The target is a heavy metal-binding domain-containing protein from Leuconostoc, possibly just one domain of it: MSVNVVKDAISGIKGILGGKSNSYSEEFSKGRELALVALKSQAALLSANIIIDVCVDYNQFVNSDIMLIVVTARGTAAVIE

The starting binder is a 121-residue nanobody: QVQLQESGGGLVQAGGSLRLSCAASRSMENIEDMNWYRQPPGMQRELVATILDTDRIYYADSVKGRFTISRDRARNTVYLQMNSLKPEDTGVYYCNAWEESRSRGEEYNYWGQGTQVTVSS

Modelled complex:
Amino acid sequence: MSVNVVKDAISGIKGILGGKSNSYSEEFSKGRELALVALKSQAALLSANIIIDVCVDYNQFVNSDIMLIVVTARGTAAVIE
Amino acid sequence: QVQLQESGGGLVQAGGSLRLSCAASRSMENIEDMNWYRQPPGMQRELVATILDTDRIYYADSVKGRFTISRDRARNTVYLQMNSLKPEDTGVYYCNAWEESRSRGEEYNYWGQGTQVTVSS
Repeated sequence: MSVNVVKDAISGIKGILGGKSNSYSEEFSKGRELALVALKSQAALLSANIIIDVCVDYNQFVNSDIMLIVVTARGTAAVIE
Repeated sequence: QVQLQESGGGLVQAGGSLRLSCAASRSMENIEDMNWYRQPPGMQRELVATILDTDRIYYADSVKGRFTISRDRARNTVYLQMNSLKPEDTGVYYCNAWEESRSRGEEYNYWGQGTQVTVSS
């Protein structure tokens, strides 16, 4: 069995606007899901059959009126034979 | 190894409907995402719809309101109901699934062989 890296670093990114009345945990969940969907779609379109070292990061950007949460899903796209 | 088999493609006039099915060869307890992609003639494959293990659903903007993805968990089958079809929807439609490995941080991807959808004007 061999692993052939197609792209060393791929990412899926989704921005979430917060600070409104909506459930905070639900918006984080949707952001995480969409970032992962974007990551997986990127890998699939590269003809990778595996993503290795998948992780999700959250970065928050706040001013007086708006909170932006950027969710980044990262990983390595590869083909395993 | 999971095998995915699409069916339900064909020729239909604009404004018509088709229902695609994707059957998995075995129970997919660790399947996180079931997806439909399409490849229009001479173009790159593009994501059309996603249904997650949580039953949350996401659509491409170009099909939202016209296509509906659904799942029969007991039969390990995912469906794509395509209504109000347009010539732009023509392409090969592929079923796709992501399975989480028992080892953390690994995701495996599986493709079906595709089914042709042709929408005539």

Numbering is sequential along each chain, with no antibody scheme. The site combines a helical face of the target, carrying Glu33 and Lys40, with a strand edge beginning at Asn49. The binder's CDR1 and CDR2 lie against the helix, while CDR3 pairs with the strand through backbone hydrogen bonds. All structures and effects on binding here are computed, not measured.

In the first round, were the binder to take on p.Gly105Asp + p.Glu106Thr + p.Glu107Leu, the predicted result would be better binding. These CDR3 substitutions preserve the backbone pairing and add packing: Thr106 rests on target Ile50, and Leu107 reaches target Ile51 and Val54 while keeping the glutamate's contact with Lys40. Covering that hydrophobic surface probably helps, although no single substitution can be credited. This becomes the working design.

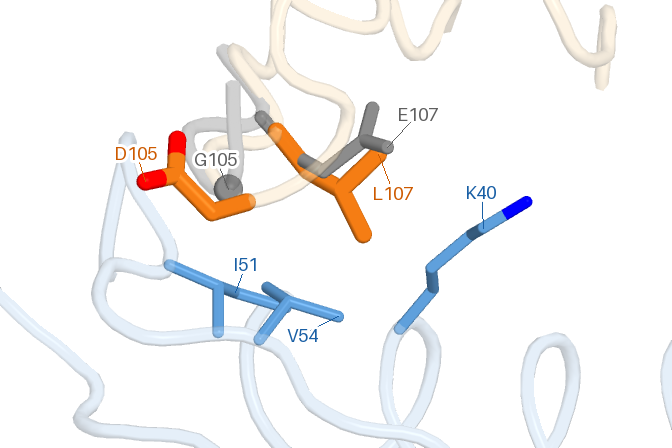
Binder p.Glu107Leu and p.Gly105Asp near target Lys40, Ile51 and Val54, with old side chains gray, new ones orange and target residues blue. In every panel, a dashed line is a polar contact in that particular model; the text goes by what most predictions agree on, which may be fewer bonds.

Placed in the working design, p.Asn109Val leaves predicted binding about where it was. Like asparagine, valine at this CDR3 position lies against target Asn49 and bonds to its backbone, an interaction that needs no side-chain amide. The substitution is not kept.

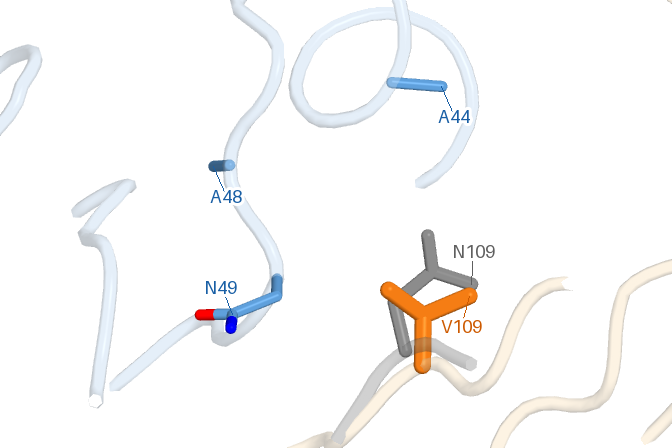
Binder p.Asn109Val beside target Ala44, Ala48 and Asn49.

The p.Arg56Tyr + p.Asp105Phe + p.Asn109Thr variant is predicted to bind worse. In CDR2, Tyr56 still touches target Lys30 but cannot replace the arginine's salt bridge to Glu33, and binder Thr54 loses its hydrogen bond to the same glutamate. With the CDR3 backbone bonds intact, weaker polar contact along the helix is a plausible cause. The working design stands.

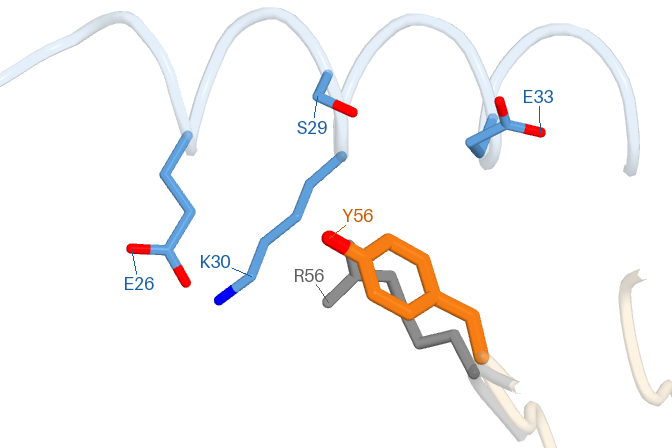
Binder p.Arg56Tyr with target Lys30 and Glu33.

Introducing p.Thr54Pro + p.Leu107Ile + p.Asn109Phe would be expected to weaken binding. Proline lacks the hydroxyl that Thr54 can offer target Glu33, and Ile107 gives up the leucine's contact with target Lys40. Phe109 spreads onto target Lys40, Ala43, Ala44 and Ile51, but that extra packing apparently does not compensate, and the set is dropped.

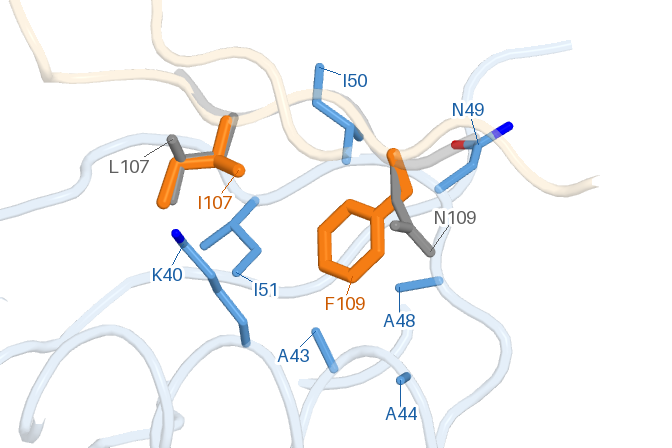
Binder p.Leu107Ile and p.Asn109Phe among target Lys40, Ala44, Asn49 and Ile51.

On its own, p.Tyr108Gln leaves modelled binding essentially unchanged. The tyrosine rests on target Ile50, whereas glutamine only grazes Asn49, Ile50 and Ile80. The aromatic ring therefore seems dispensable in this part of CDR3, though the working design retains it in this round.

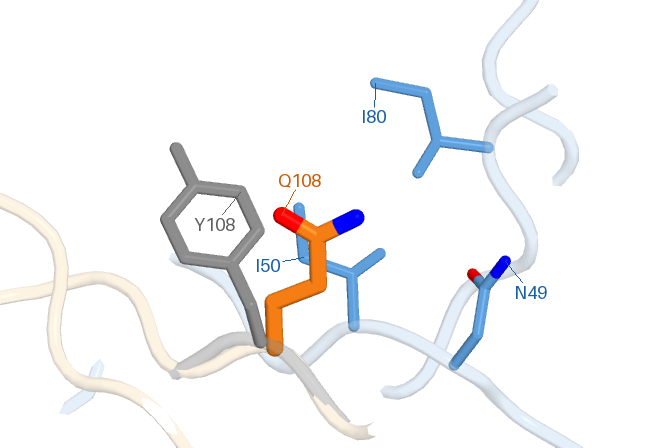
Binder p.Tyr108Gln near target Asn49, Ile50 and Ile80.

As for the p.Asn109Leu variant, it is predicted to bind about the same. Leucine keeps the backbone bond to target Asn49 and reaches Ala44, but the binder's framework Trp111 loses contact with that alanine. One contact may simply replace the other, and the substitution is set aside.

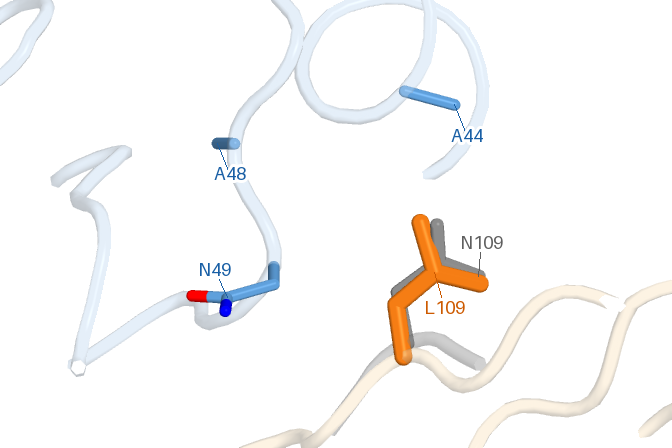
Binder p.Asn109Leu beside target Ala44, Ala48 and Asn49.

Were the binder to carry p.Ile31Val + p.Arg104Pro + p.Asp105Gly, no real change in binding would be expected. Position 31 in CDR1 makes no lasting target contact either way. Pro104 removes a positive charge near target Arg32, and Gly105 keeps the backbone bonds to target Asp53 and Val54, suggesting that the aspartate side chain matters little. None is adopted.

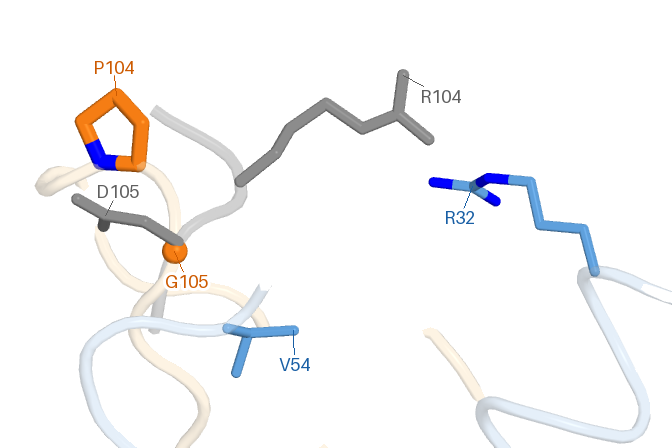
Binder p.Asp105Gly and p.Arg104Pro with target Arg32 and Val54.

Adding p.Glu32Ser + p.Arg56Trp + p.Tyr58Phe to the working design leaves computed binding much as before. Ser32 replaces a salt bridge to target Lys40 with a hydrogen bond. Target Glu33 loses its polar bonds to binder positions 54, 56 and 58, while Trp56 lies across it and Lys30. The broad indole may make up the difference, so those bonds do not look indispensable. The working design is unchanged.

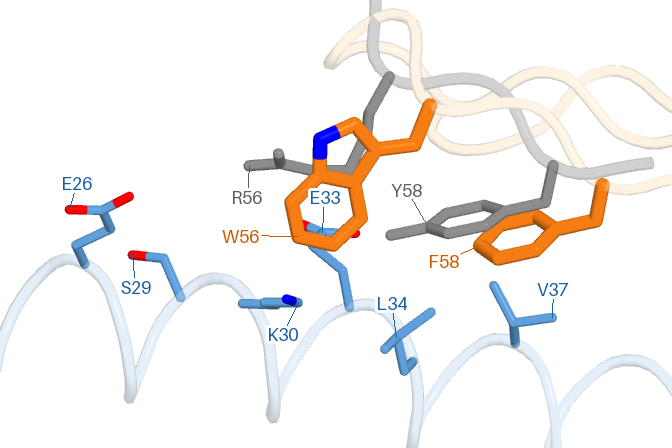
Binder p.Arg56Trp and p.Tyr58Phe near target Lys30, Glu33, Leu34 and Val37.

The p.Thr106Asp variant is modelled to bind about equally well. Aspartate stays against target Ile50 and gains a hydrogen bond to the backbone of target Asp53, but also brings a negative charge close to that acidic residue. The effects may cancel, and Thr106 stays.

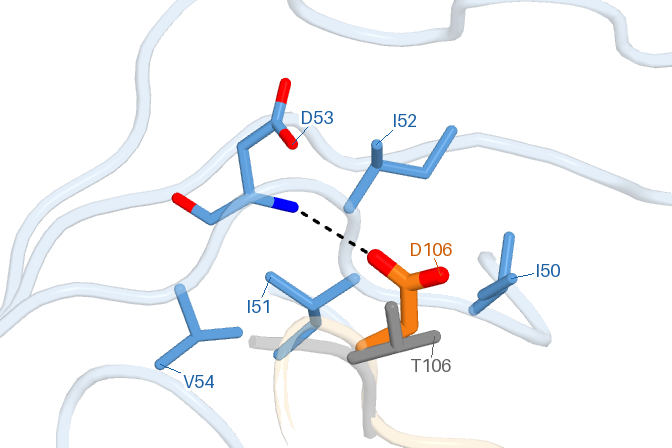
Binder p.Thr106Asp alongside target Ile50 through Val54.

With p.Arg56Asp + p.Trp98Pro + p.Asn109Gln, the predicted result would be weaker binding. Asp56 no longer engages target Lys30 or Glu33. In CDR3, Trp98 spans target Lys40, Ala43 and Ile51, whereas the much smaller proline reaches only Lys40. These losses likely outweigh a new hydrogen bond from Gln109 to that lysine's backbone, and the set is discarded.

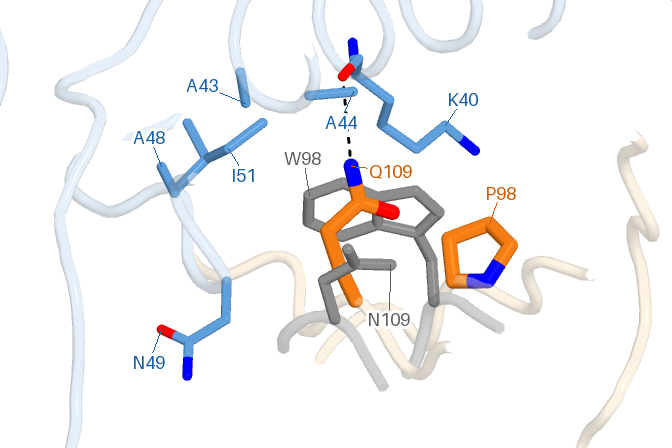
Binder p.Asn109Gln and p.Trp98Pro among target Lys40, Ala43, Asn49 and Ile51.

Placed in the working design, p.Glu32Gln + p.Asp33Tyr + p.Asp105Phe shifts predicted binding sharply for the worse. CDR1 loses its salt bridges to target Lys40: Gln32 hardly reaches the lysine, and Tyr33 offers only packing. Leaving that charge without a polar partner could be costly. Phe105 keeps its backbone bonds but may also contribute, having appeared in an earlier unfavorable set. Nothing carries forward.

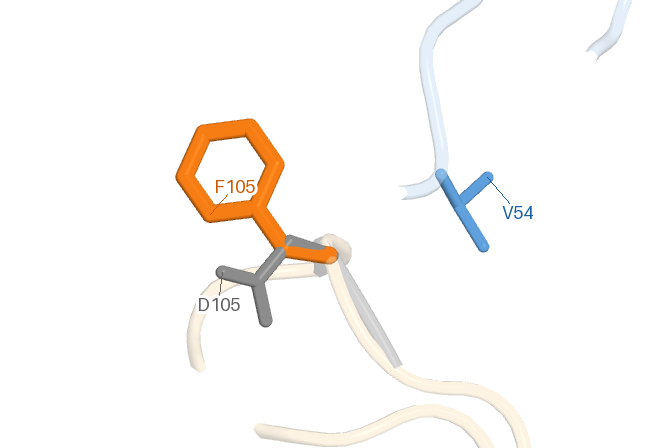
Binder p.Asp105Phe next to target Val54.

The p.Asp33Gln + p.Tyr108Gln + p.Asn109Val variant is predicted to bind better. Gln33 exchanges a salt bridge to target Lys40 for a hydrogen bond, while binder Glu32 still supplies the countercharge. Gln108 and Val109 maintain the contacts with target Ile50 and Asn49. Each of those CDR3 substitutions was neutral alone, which points to Gln33 or a combined effect, though the contacts do not clearly explain the gain. All three enter the working design.

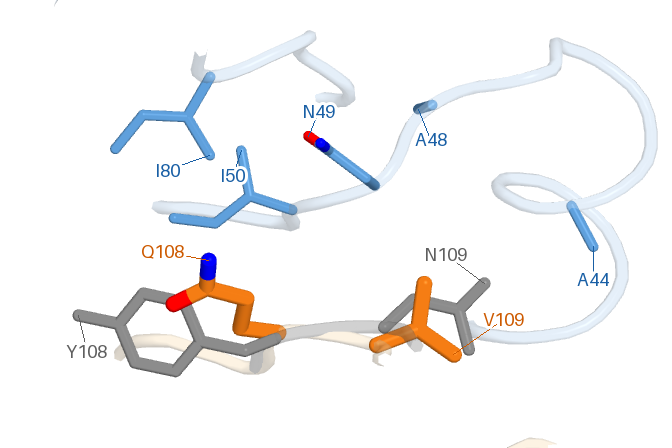
Binder p.Asn109Val and p.Tyr108Gln near target Ala44, Asn49, Ile50 and Ile80.

Were this design to take on p.Tyr58Leu, predicted binding would improve. The CDR2 tyrosine sits against target Leu34, whereas leucine only brushes Leu34 and Val37. A smaller aliphatic side chain may suit this hydrophobic patch, but the lighter contact offers no obvious explanation. Leu58 is carried forward.

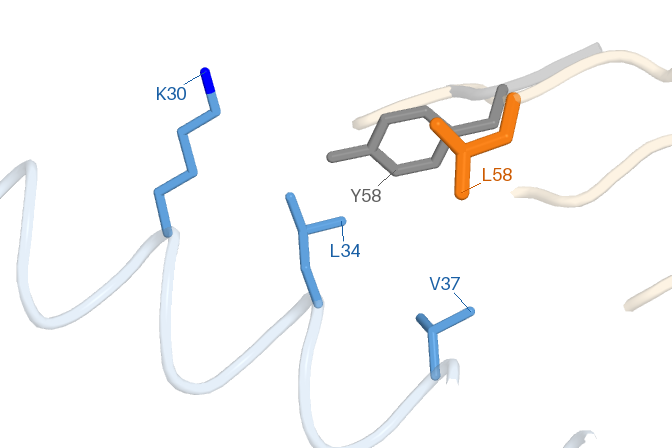
Binder p.Tyr58Leu with target Lys30, Leu34 and Val37.

In that background, p.Leu52Tyr + p.Glu100Gln + p.Val109Met lowers modelled binding substantially. Tyr52 touches target Glu33 and Val37 as leucine did, and Met109 stays paired with target Asn49. Gln100, however, reduces a CDR3 salt bridge with target Arg32 to a hydrogen bond, and binder Gln33 loses its packing against Lys40. The missing charge or the added bulk could be responsible, and the set is rejected.

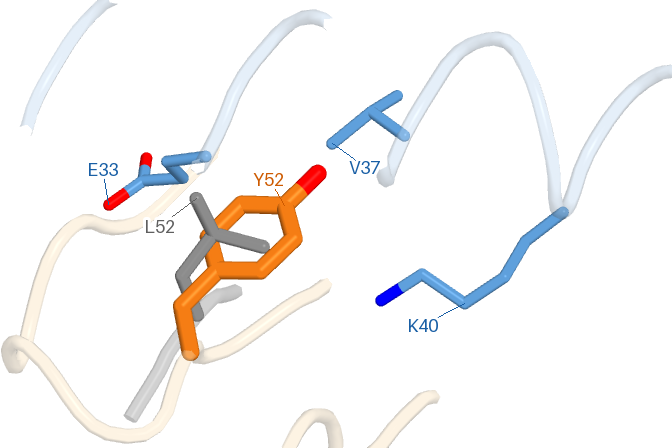
Binder p.Leu52Tyr near target Glu33, Val37 and Lys40.

The p.Gln33Arg + p.Arg56Trp + p.Trp98Glu variant is predicted to bind far worse. The binder cannot be placed reliably on the target, so there are no new contacts to interpret. In the previous arrangement, Arg33 would put a positive charge beside target Lys40, and Glu98 would remove the aromatic cover from Lys40 and Ile51. Either might disrupt the interface, and the working design stands.

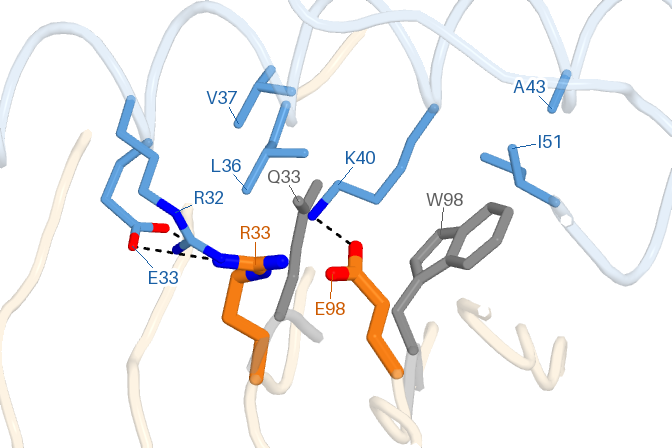
Binder p.Gln33Arg and p.Trp98Glu with target Val37, Lys40, Ala43 and Ile51.

Taking on p.Ile57Thr + p.Leu58Tyr + p.Val109Asn would be expected to reduce binding. Position 57 has no stable target contact in either form. Tyr58 returns to target Leu34 and Asn109 keeps the backbone pairing, while binder Gln108 loses its packing on target Ile50. The decline fits the earlier preference for Leu58, though this round does not isolate it, and the set is not kept.

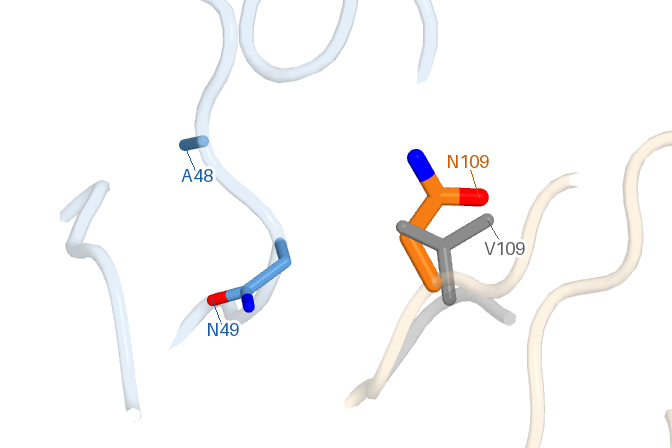
Binder p.Val109Asn beside target Ala48 and Asn49.

The best design overall carries p.Asp33Gln + p.Tyr58Leu + p.Gly105Asp + p.Glu106Thr + p.Glu107Leu + p.Tyr108Gln + p.Asn109Val. Its interface is modelled with confidence, and it is predicted to bind far better than the starting nanobody: QVQLQESGGGLVQAGGSLRLSCAASRSMENIEQMNWYRQPPGMQRELVATILDTDRILYADSVKGRFTISRDRARNTVYLQMNSLKPEDTGVYYCNAWEESRSRDTLQVYWGQGTQVTVSS

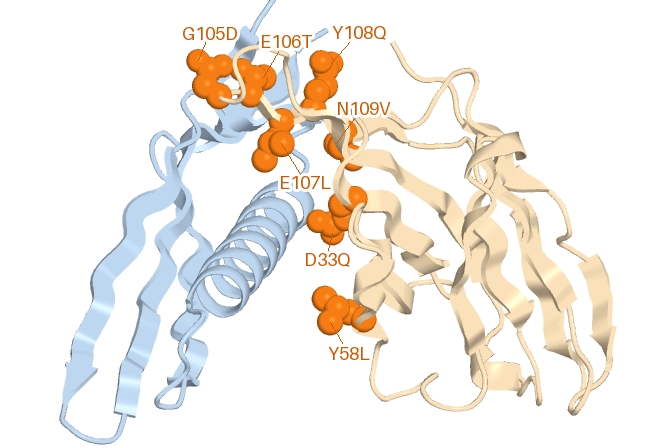
The final complex, with the target pale blue, the binder pale orange and side chains that differ from the start as orange spheres.

The predictions favor a binder that pairs CDR3 with the target strand and surrounds target Lys40. Binder positions 105, 107 and 109 supply the backbone bonds. Leucine at 107 and tryptophan at 98 cover target Lys40 and Ile51, while threonine or aspartate at 106 rests on Ile50. Nearby there is latitude: glycine or aspartate at 105, tyrosine or glutamine at 108, and asparagine, valine or leucine at 109.

Along the helix, the favored binder gives target Lys40 polar partners through Glu32 and Gln33, meets target Arg32 with Glu100, and has leucine rather than tyrosine at 58. Its Thr54 and Arg56 engage target Glu33, although a variant with Trp56 packing there holds level. The cautions all come from combined substitutions, but the predictions argue against enlarging binder Leu52, neutralizing Glu100, replacing Trp98 with a small or acidic residue, or facing target Lys40 with a CDR1 that brings a positive charge or no polar partner.